# A minibinder for a PTS IIA component, variant by variant

The target is the IIA component of a glucose-subfamily PTS system from Atopobiaceae.

Target sequence: MGLFDRMKRGKKGVDERGEALVVKAPASGTVVRMEDLPDPVFAGGMMGRAVGIRPECGEVFAPVDGTILAAMPHAFGLACEDGVEVIVHVGVDTVEMKGDGFDVKVKKGQTVKAGSALVAFDRDKVAKAGYDDTVIMAVSNSGDLEEQGRRVKVAEAENVEVGDTLITVAR

Starting binder: RKLNKKEIDALLEEANLDLELFEGYGFSADELYKEALAADDEKEVKEIIRKNKKKFVEAVLER

All structures and outcomes here are computed, so the rankings reflect predictions about the interface and not measured affinities.

## 1. Ala15 and Tyr25

Changing the binder's alanine 15 to serine and tyrosine 25 to phenylalanine is predicted to diminish binding. Ala15, in helix 1, has no consistent target contact, while Tyr25, in helix 2, only grazes the target's Val41. One mutation adds a hydroxyl and the other removes one. The variant cannot be placed reliably on the target, and the sparse original contacts do not explain why.

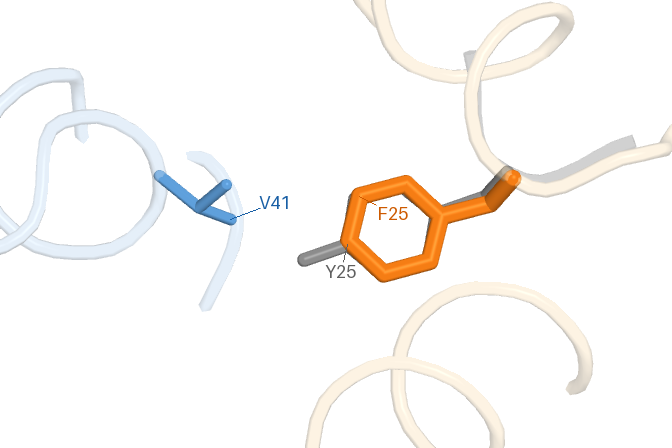
Tyrosine 25 to phenylalanine near the target's Val41, with the old side chain in gray, the new one in orange and the target residue in blue. Here and below, any dashes link polar atoms that lie close in one sampled model; only those that persist from model to model count as bonds in the text.

## 2. Glu13 and Glu62

With glutamate 13 to lysine and glutamate 62 to serine, the variant ranks lower than the start. Glu13, in helix 1, has no regular partner on the target, whereas Glu62, in helix 4, rests against the target's Met72. Serine may be too short to keep that contact, but the new binding mode is uncertain, and the charge reversal at position 13 could also matter.

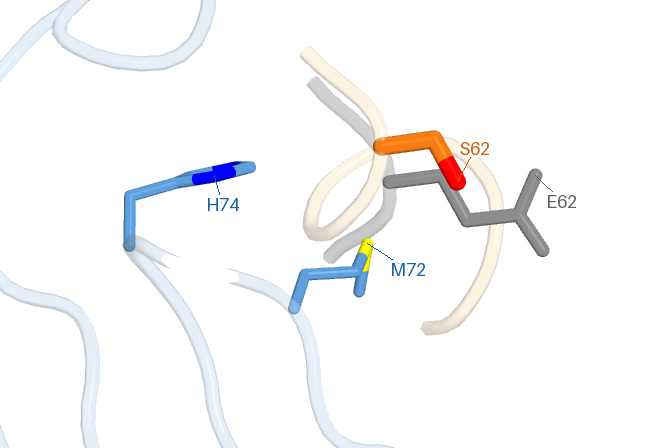
Glutamate 62 to serine beside the target's Met72 and His74.

## 3. Tyr25 and Val57

Tyrosine 25 to arginine and valine 57 to isoleucine give a poorer predicted binder. Val57, in helix 4, lies against the target's Met47. Isoleucine adds bulk there, while arginine brings a charge near the target's nonpolar Val41. Either could disturb the fit, and no dependable complex emerges to distinguish them.

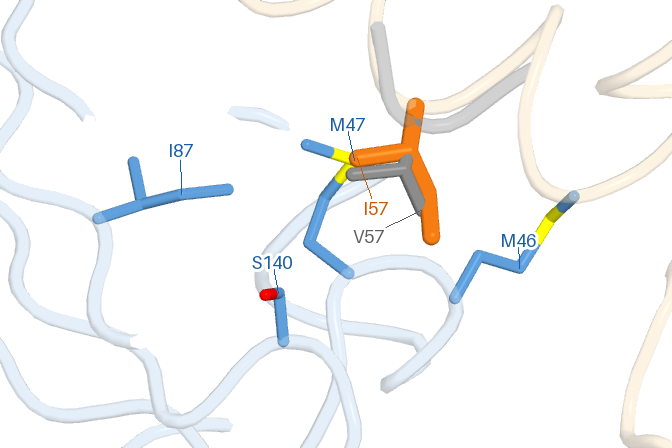
Valine 57 to isoleucine among the target's Met46, Met47, Ile87 and Ser140.

## 4. Leu17, Lys53 and Leu61

This variant combines leucine 17 to valine, lysine 53 to tryptophan and leucine 61 to serine, and predicted binding is far weaker. Originally, the loop residue Leu17 brushes the target's Met46, and Lys53 in helix 4 leans on it. Further along that helix, Leu61 nestles against the target's Met72, Ala75 and Ile87. A small polar serine plausibly suits that hydrophobic patch poorly, although simultaneous mutations and an unresolved placement leave the cause open.

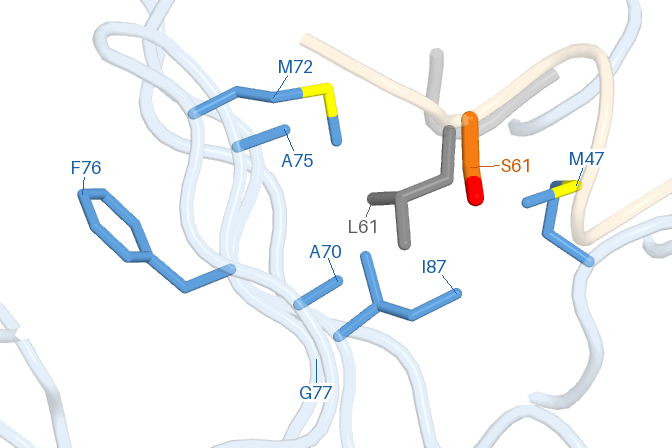
Leucine 61 to serine, with the variant overlaid on the earlier design's pose, near the target's Met72, Ala75 and Ile87.

## 5. Ile48 and Lys53

Isoleucine 48 to valine and lysine 53 to arginine, both in helix 4, are together predicted to boost binding. Position 48 makes no lasting target contact in either form. Where Lys53 simply rests on the target's Met46, Arg53 hydrogen-bonds to the target backbone at Met46 and Ser140. Arginine keeps the positive charge and spreads its donors across a flat group well suited to backbone carbonyls, which may explain the gain. This variant becomes the working design.

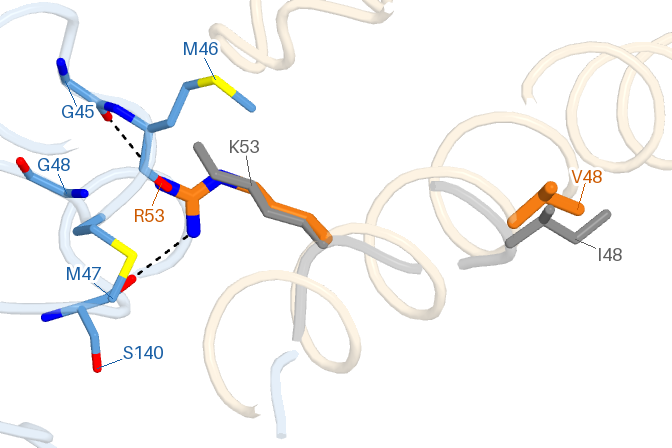
Lysine 53 to arginine and isoleucine 48 to valine, with the target's Gly45, Met46 and Ser140.

## 6. Phe56 and Val57

After phenylalanine 56 to methionine and valine 57 to tyrosine, the binder is predicted to bind worse than the working design. In helix 4, Met56 retains the contacts with the target's Val41 and Met46, and Tyr57 reaches the target's Ser140 as well as Met47. The binder's Val60 gains the target's Phe42, and its Arg63 forms a salt bridge with the target's Asp93 and a backbone hydrogen bond with Val95.

However, the binder's Arg53 loses its bond to Ser140. Tyrosine may crowd that spot, or flexible methionine may pack less well than a ring. New contacts alone do not ensure a higher rank.

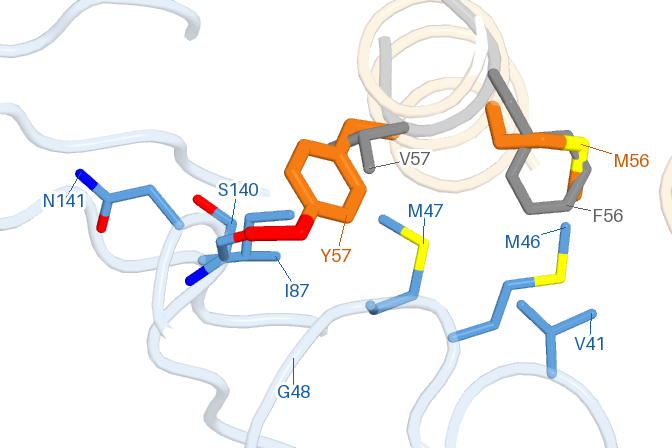
Valine 57 to tyrosine and phenylalanine 56 to methionine against the target's Val41, Met46, Met47 and Ser140.

## 7. Lys46 and Glu62

Predicted binding is weaker with lysine 46 to glutamate and glutamate 62 to leucine. The binder's Lys46, in helix 4, forms a salt bridge with the target's Glu147, which disappears when the charge is reversed. Leu62 sits more fully on the target's Met72 than glutamate does, and the binder's Arg63 gains a backbone bond to the target's Val95, but Arg53 again lets go of the target's Ser140. The polar losses may outweigh these gains.

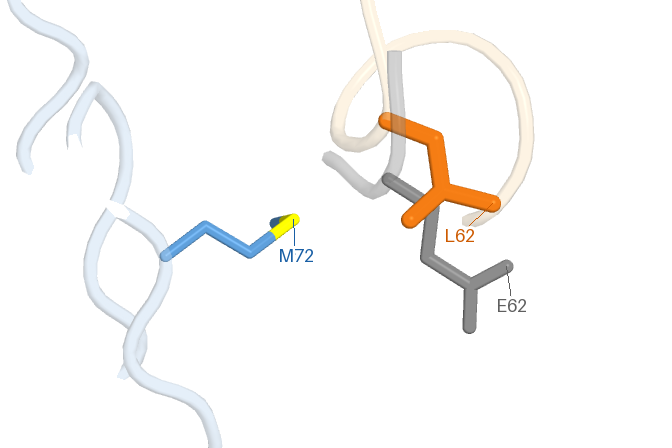
Glutamate 62 to leucine next to the target's Met72.

## 8. Asp18 and Ala36

Aspartate 18 to asparagine and alanine 36 to leucine leave predicted binding about the same. Loop position 18 touches the target's Met46 with or without its charge, and position 36, in helix 3, stays out of the interface. The binder's Phe56 and Val57 gain packing against the target's Met47 and Ser140, respectively. This perhaps offsets the hydrogen bonds that its Asn16 and Arg53 lose to the target backbone. Neither mutation is kept.

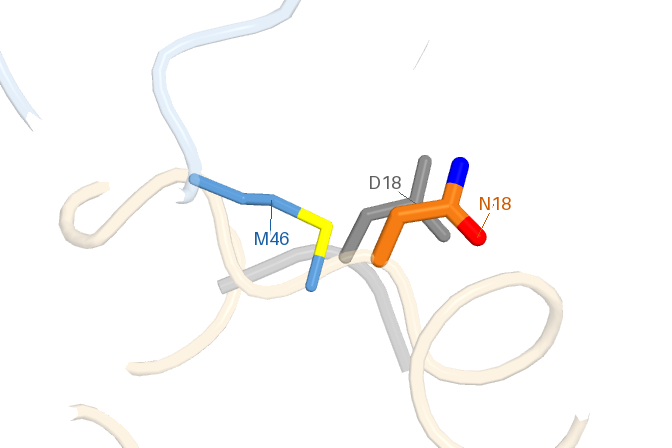
Aspartate 18 to asparagine beside the target's Met46.

## 9. Lys46, Arg50 and Glu62

Lysine 46 to tyrosine, arginine 50 to tyrosine and glutamate 62 to leucine produce a far poorer predicted binder. In the working design, Lys46 and Arg50 sit a helical turn apart, facing the target's Glu147 and Asp144. Tyrosines remove the positive charge opposite this acidic patch. That is a plausible cost, but the variant has no trustworthy placement, and Leu62 may contribute.

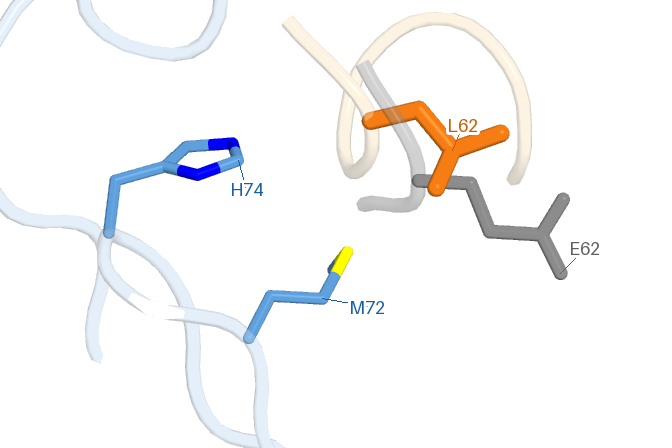
Glutamate 62 to leucine near the target's Met72 and His74.

## 10. Arg50 and Arg53

The variant carrying arginine 50 to glutamate and arginine 53 to asparagine ranks far lower. Glutamate would put a like charge beside the target's Asp144, and asparagine is probably too short to reach the target backbone at Met46 and Ser140. Both explanations are inferred from the working design, since the new complex is too uncertain to interpret.

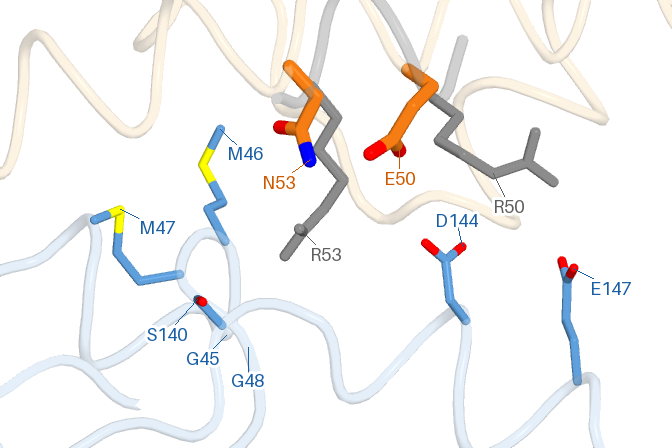
Arginine 53 to asparagine and arginine 50 to glutamate, with the target's Met46, Ser140, Asp144 and Glu147.

## 11. Leu21 and Arg50

Leucine 21 to phenylalanine with arginine 50 to leucine ranks about level with the working design. From helix 2, the larger Phe21 extends beyond the target's Met46 to Pro40 and Val41, and the binder's Leu61 picks up the target's Met47. Leu50 gives up the contact with the target's Asp144. The effects may cancel, or both may be small, but Arg50 appears replaceable in this setting. The working design is unchanged.

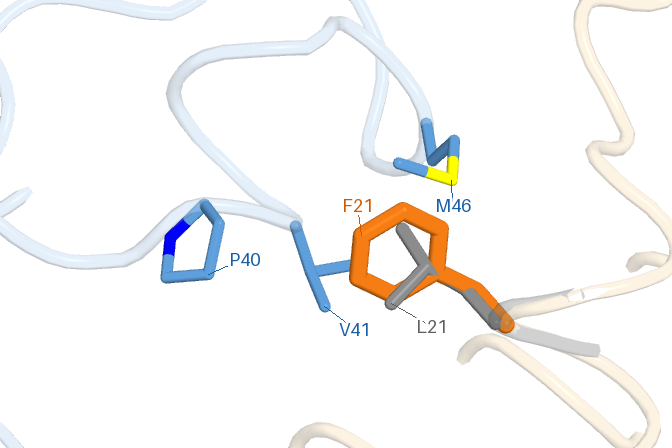
Leucine 21 to phenylalanine by the target's Pro40, Val41 and Met46.

## 12. Asp18, Phe22 and Glu62

Together, aspartate 18 to alanine, phenylalanine 22 to leucine and glutamate 62 to aspartate are predicted to diminish binding greatly. Beforehand, Asp18 touches the target's Met46, Glu62 skims its Met72 and Val95, and Phe22 in helix 2 has no persistent target contact. Every side chain shrinks, possibly loosening the binder's own packing too. No convincing complex results, and these modest contacts do not account for so large a drop.

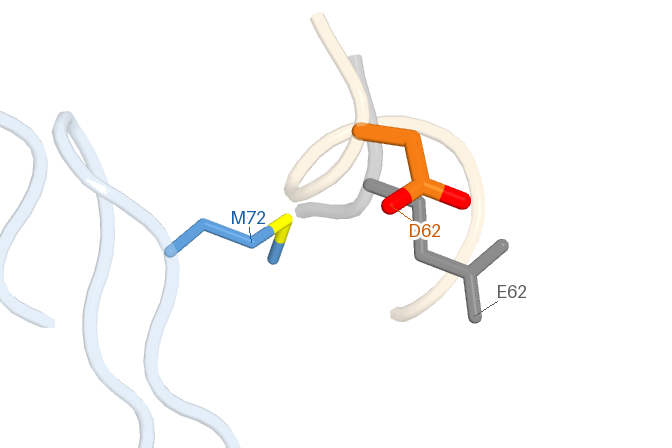
Glutamate 62 to aspartate beside the target's Met72.

## 13. Arg1 and Val48

Predicted binding is essentially unchanged by arginine 1 to glycine and valine 48 to isoleucine. Neither the N-terminal residue nor position 48 engages the target steadily, before or after, and the variant is set aside. Because restoring Ile48 seems to cost nothing, Arg53 is the likelier source of the gain in variant 5.

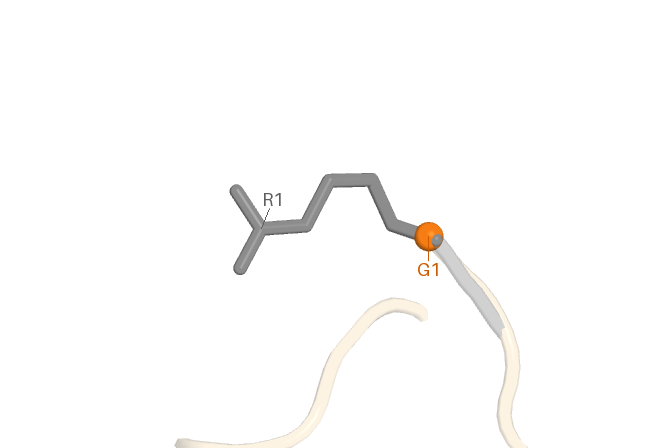
Arginine 1 to glycine, with the old binder overlaid on the new pose and no target residue near enough to draw.

## 14. Asn16, Leu21 and Arg53

With asparagine 16 to leucine, leucine 21 to isoleucine and arginine 53 to phenylalanine, the binder is predicted to bind far worse. The loop residue Asn16 had hydrogen-bonded to the target backbone at Gly44 and Gly45, as Arg53 had at Met46 and Ser140. Neither replacement side chain can do this, and isoleucine alters the shape presented to Met46. Lost hydrogen bonding is a reasonable guess, with no reliable model of the complex to confirm it.

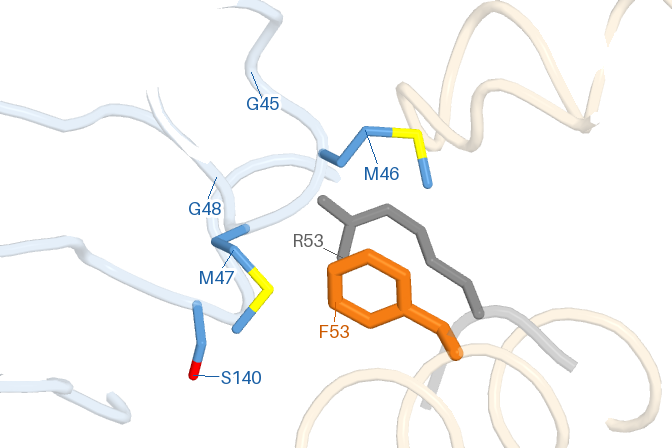
Arginine 53 to phenylalanine near the target's Gly45, Met46 and Ser140.

## 15. Leu17 and Val48

Leucine 17 to phenylalanine and valine 48 to isoleucine make predicted binding far stronger. Leu17 only brushes the target's Met46, whereas Phe17 settles against it. The binder's Phe22 now meets Met46 too, while its Phe56 and Val57 gain the target's Met47 and Ser140, respectively. The binder's loop gives up Asn16's hydrogen bonds and Asp18's packing, so these appear dispensable here.

Aromatic rings pair well with methionine's polarizable sulfur. Since Ile48 still lacks a stable target contact and looked neutral in variant 13, Phe17 probably drives the gain. Both mutations enter the working design.

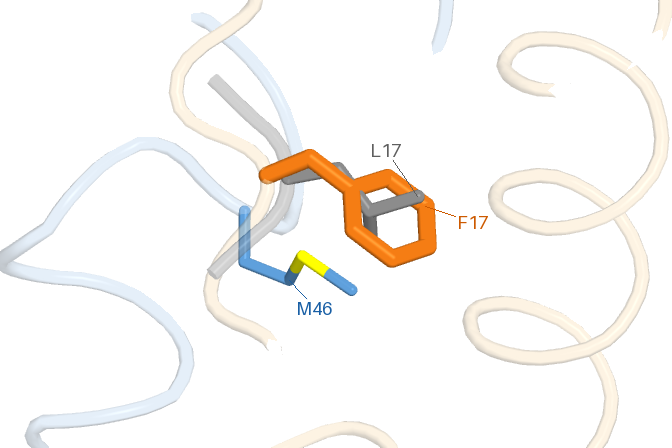
Leucine 17 to phenylalanine at the target's Met46.

## 16. Asn16, Tyr25 and Glu62

A variant with asparagine 16 to arginine, tyrosine 25 to aspartate and glutamate 62 to methionine ranks lower than the new working design. Asn16 lies against the target's Gly45, but Arg16 only skims that stretch. Asp25 loses tyrosine's contact with the target's Val41, a nonpolar partner ill suited to a carboxylate.

Met62 does rest on the target's Met72, while the binder's Leu21 and Arg63 gain contacts with the target's Pro40 and its His74 and His89, respectively. These may not compensate, especially as the binder's Phe56 and Val57 lose their newly acquired packing.

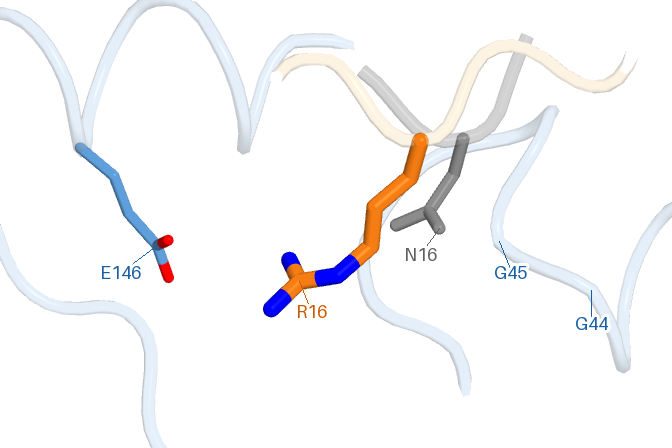
Asparagine 16 to arginine near the target's Gly44, Gly45 and Glu146.

## 17. Asn16 and Asp18

Asparagine 16 to tyrosine and aspartate 18 to proline yield a much poorer predicted binder. The original residues flank the binder's Phe17, with Asn16 against the target's Gly45 and Asp18 just reaching its Met46. A bulky ring or a backbone-restricting proline could reshape this loop and displace Phe17, though the variant's placement is too doubtful to tell.

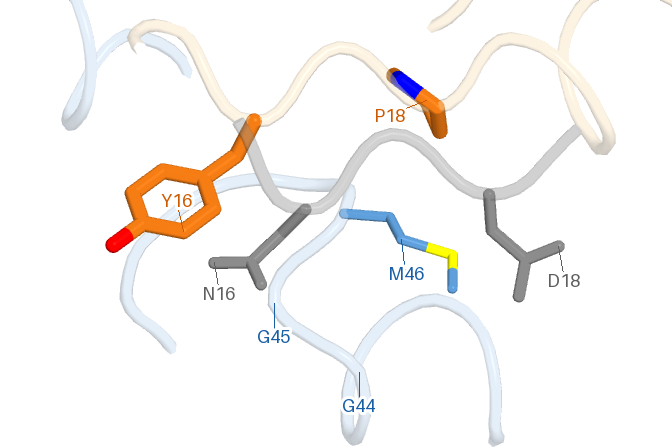
Asparagine 16 to tyrosine and aspartate 18 to proline alongside the target's Gly44, Gly45 and Met46.

## 18. Arg1, Ala36 and Val60

Arginine 1 to glycine, alanine 36 to threonine and valine 60 to phenylalanine are jointly predicted to boost binding. Positions 1 and 36 remain outside the interface. In helix 4, Phe60 keeps valine's contacts with the target's Val41 and Met47 and extends to Phe42 and His89. The binder's Leu21 gains packing on the target's Met46, while its Tyr25 loses packing on Val41. The ring plausibly fills space that valine leaves open, although it is not tested alone. All three mutations are carried forward.

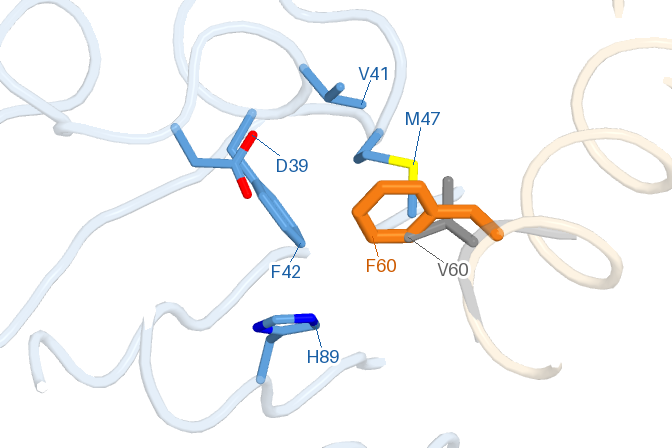
Valine 60 to phenylalanine among the target's Val41, Phe42, Met47 and His89.

## What this target wants from a binder

Variant 18 is the best design overall and is predicted to bind far better than the start, from which it differs by Gly1, Phe17, Thr36, Arg53 and Phe60.

Final binder: GKLNKKEIDALLEEANFDLELFEGYGFSADELYKETLAADDEKEVKEIIRKNRKKFVEAFLER

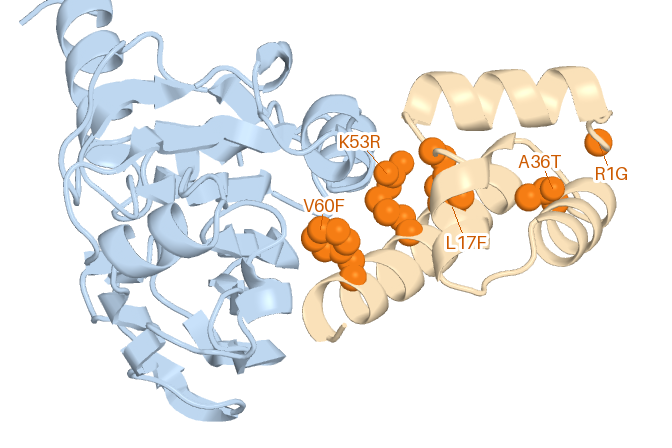
The final complex, with the target in pale blue, the binder in pale orange and side chains that differ from the start as orange spheres.

The predictions favor hydrophobic, often aromatic, cover for the target's Val41, Phe42, Met46 and Met47. The binder's Phe17, Leu21, Phe22 and Phe56 gather around Met46, while its Phe60 spans the other three and the target's His89. The binder's aliphatic Val57 and Leu61 extend this surface to the target's Ile87.

Around that core, they favor arginine at binder position 53, a long hydrogen-bond donor that ends up reaching the target backbone at Gly45 and Met46. The binder's Lys46, Arg50 and Lys54 form salt bridges with the target's Glu147, Asp144 and Glu85, respectively, although Arg50 appears replaceable and Lys54 is never varied.

The cautions are tentative because mutations always come in groups. On the binder, the predictions disfavor acidic residues at 46 or 50, asparagine or aromatics at 53, larger side chains at 57, serine at 61 and proline at 18. Every variant that replaces Asn16, Tyr25 or Glu62 also ranks lower, so the predictions favor keeping them.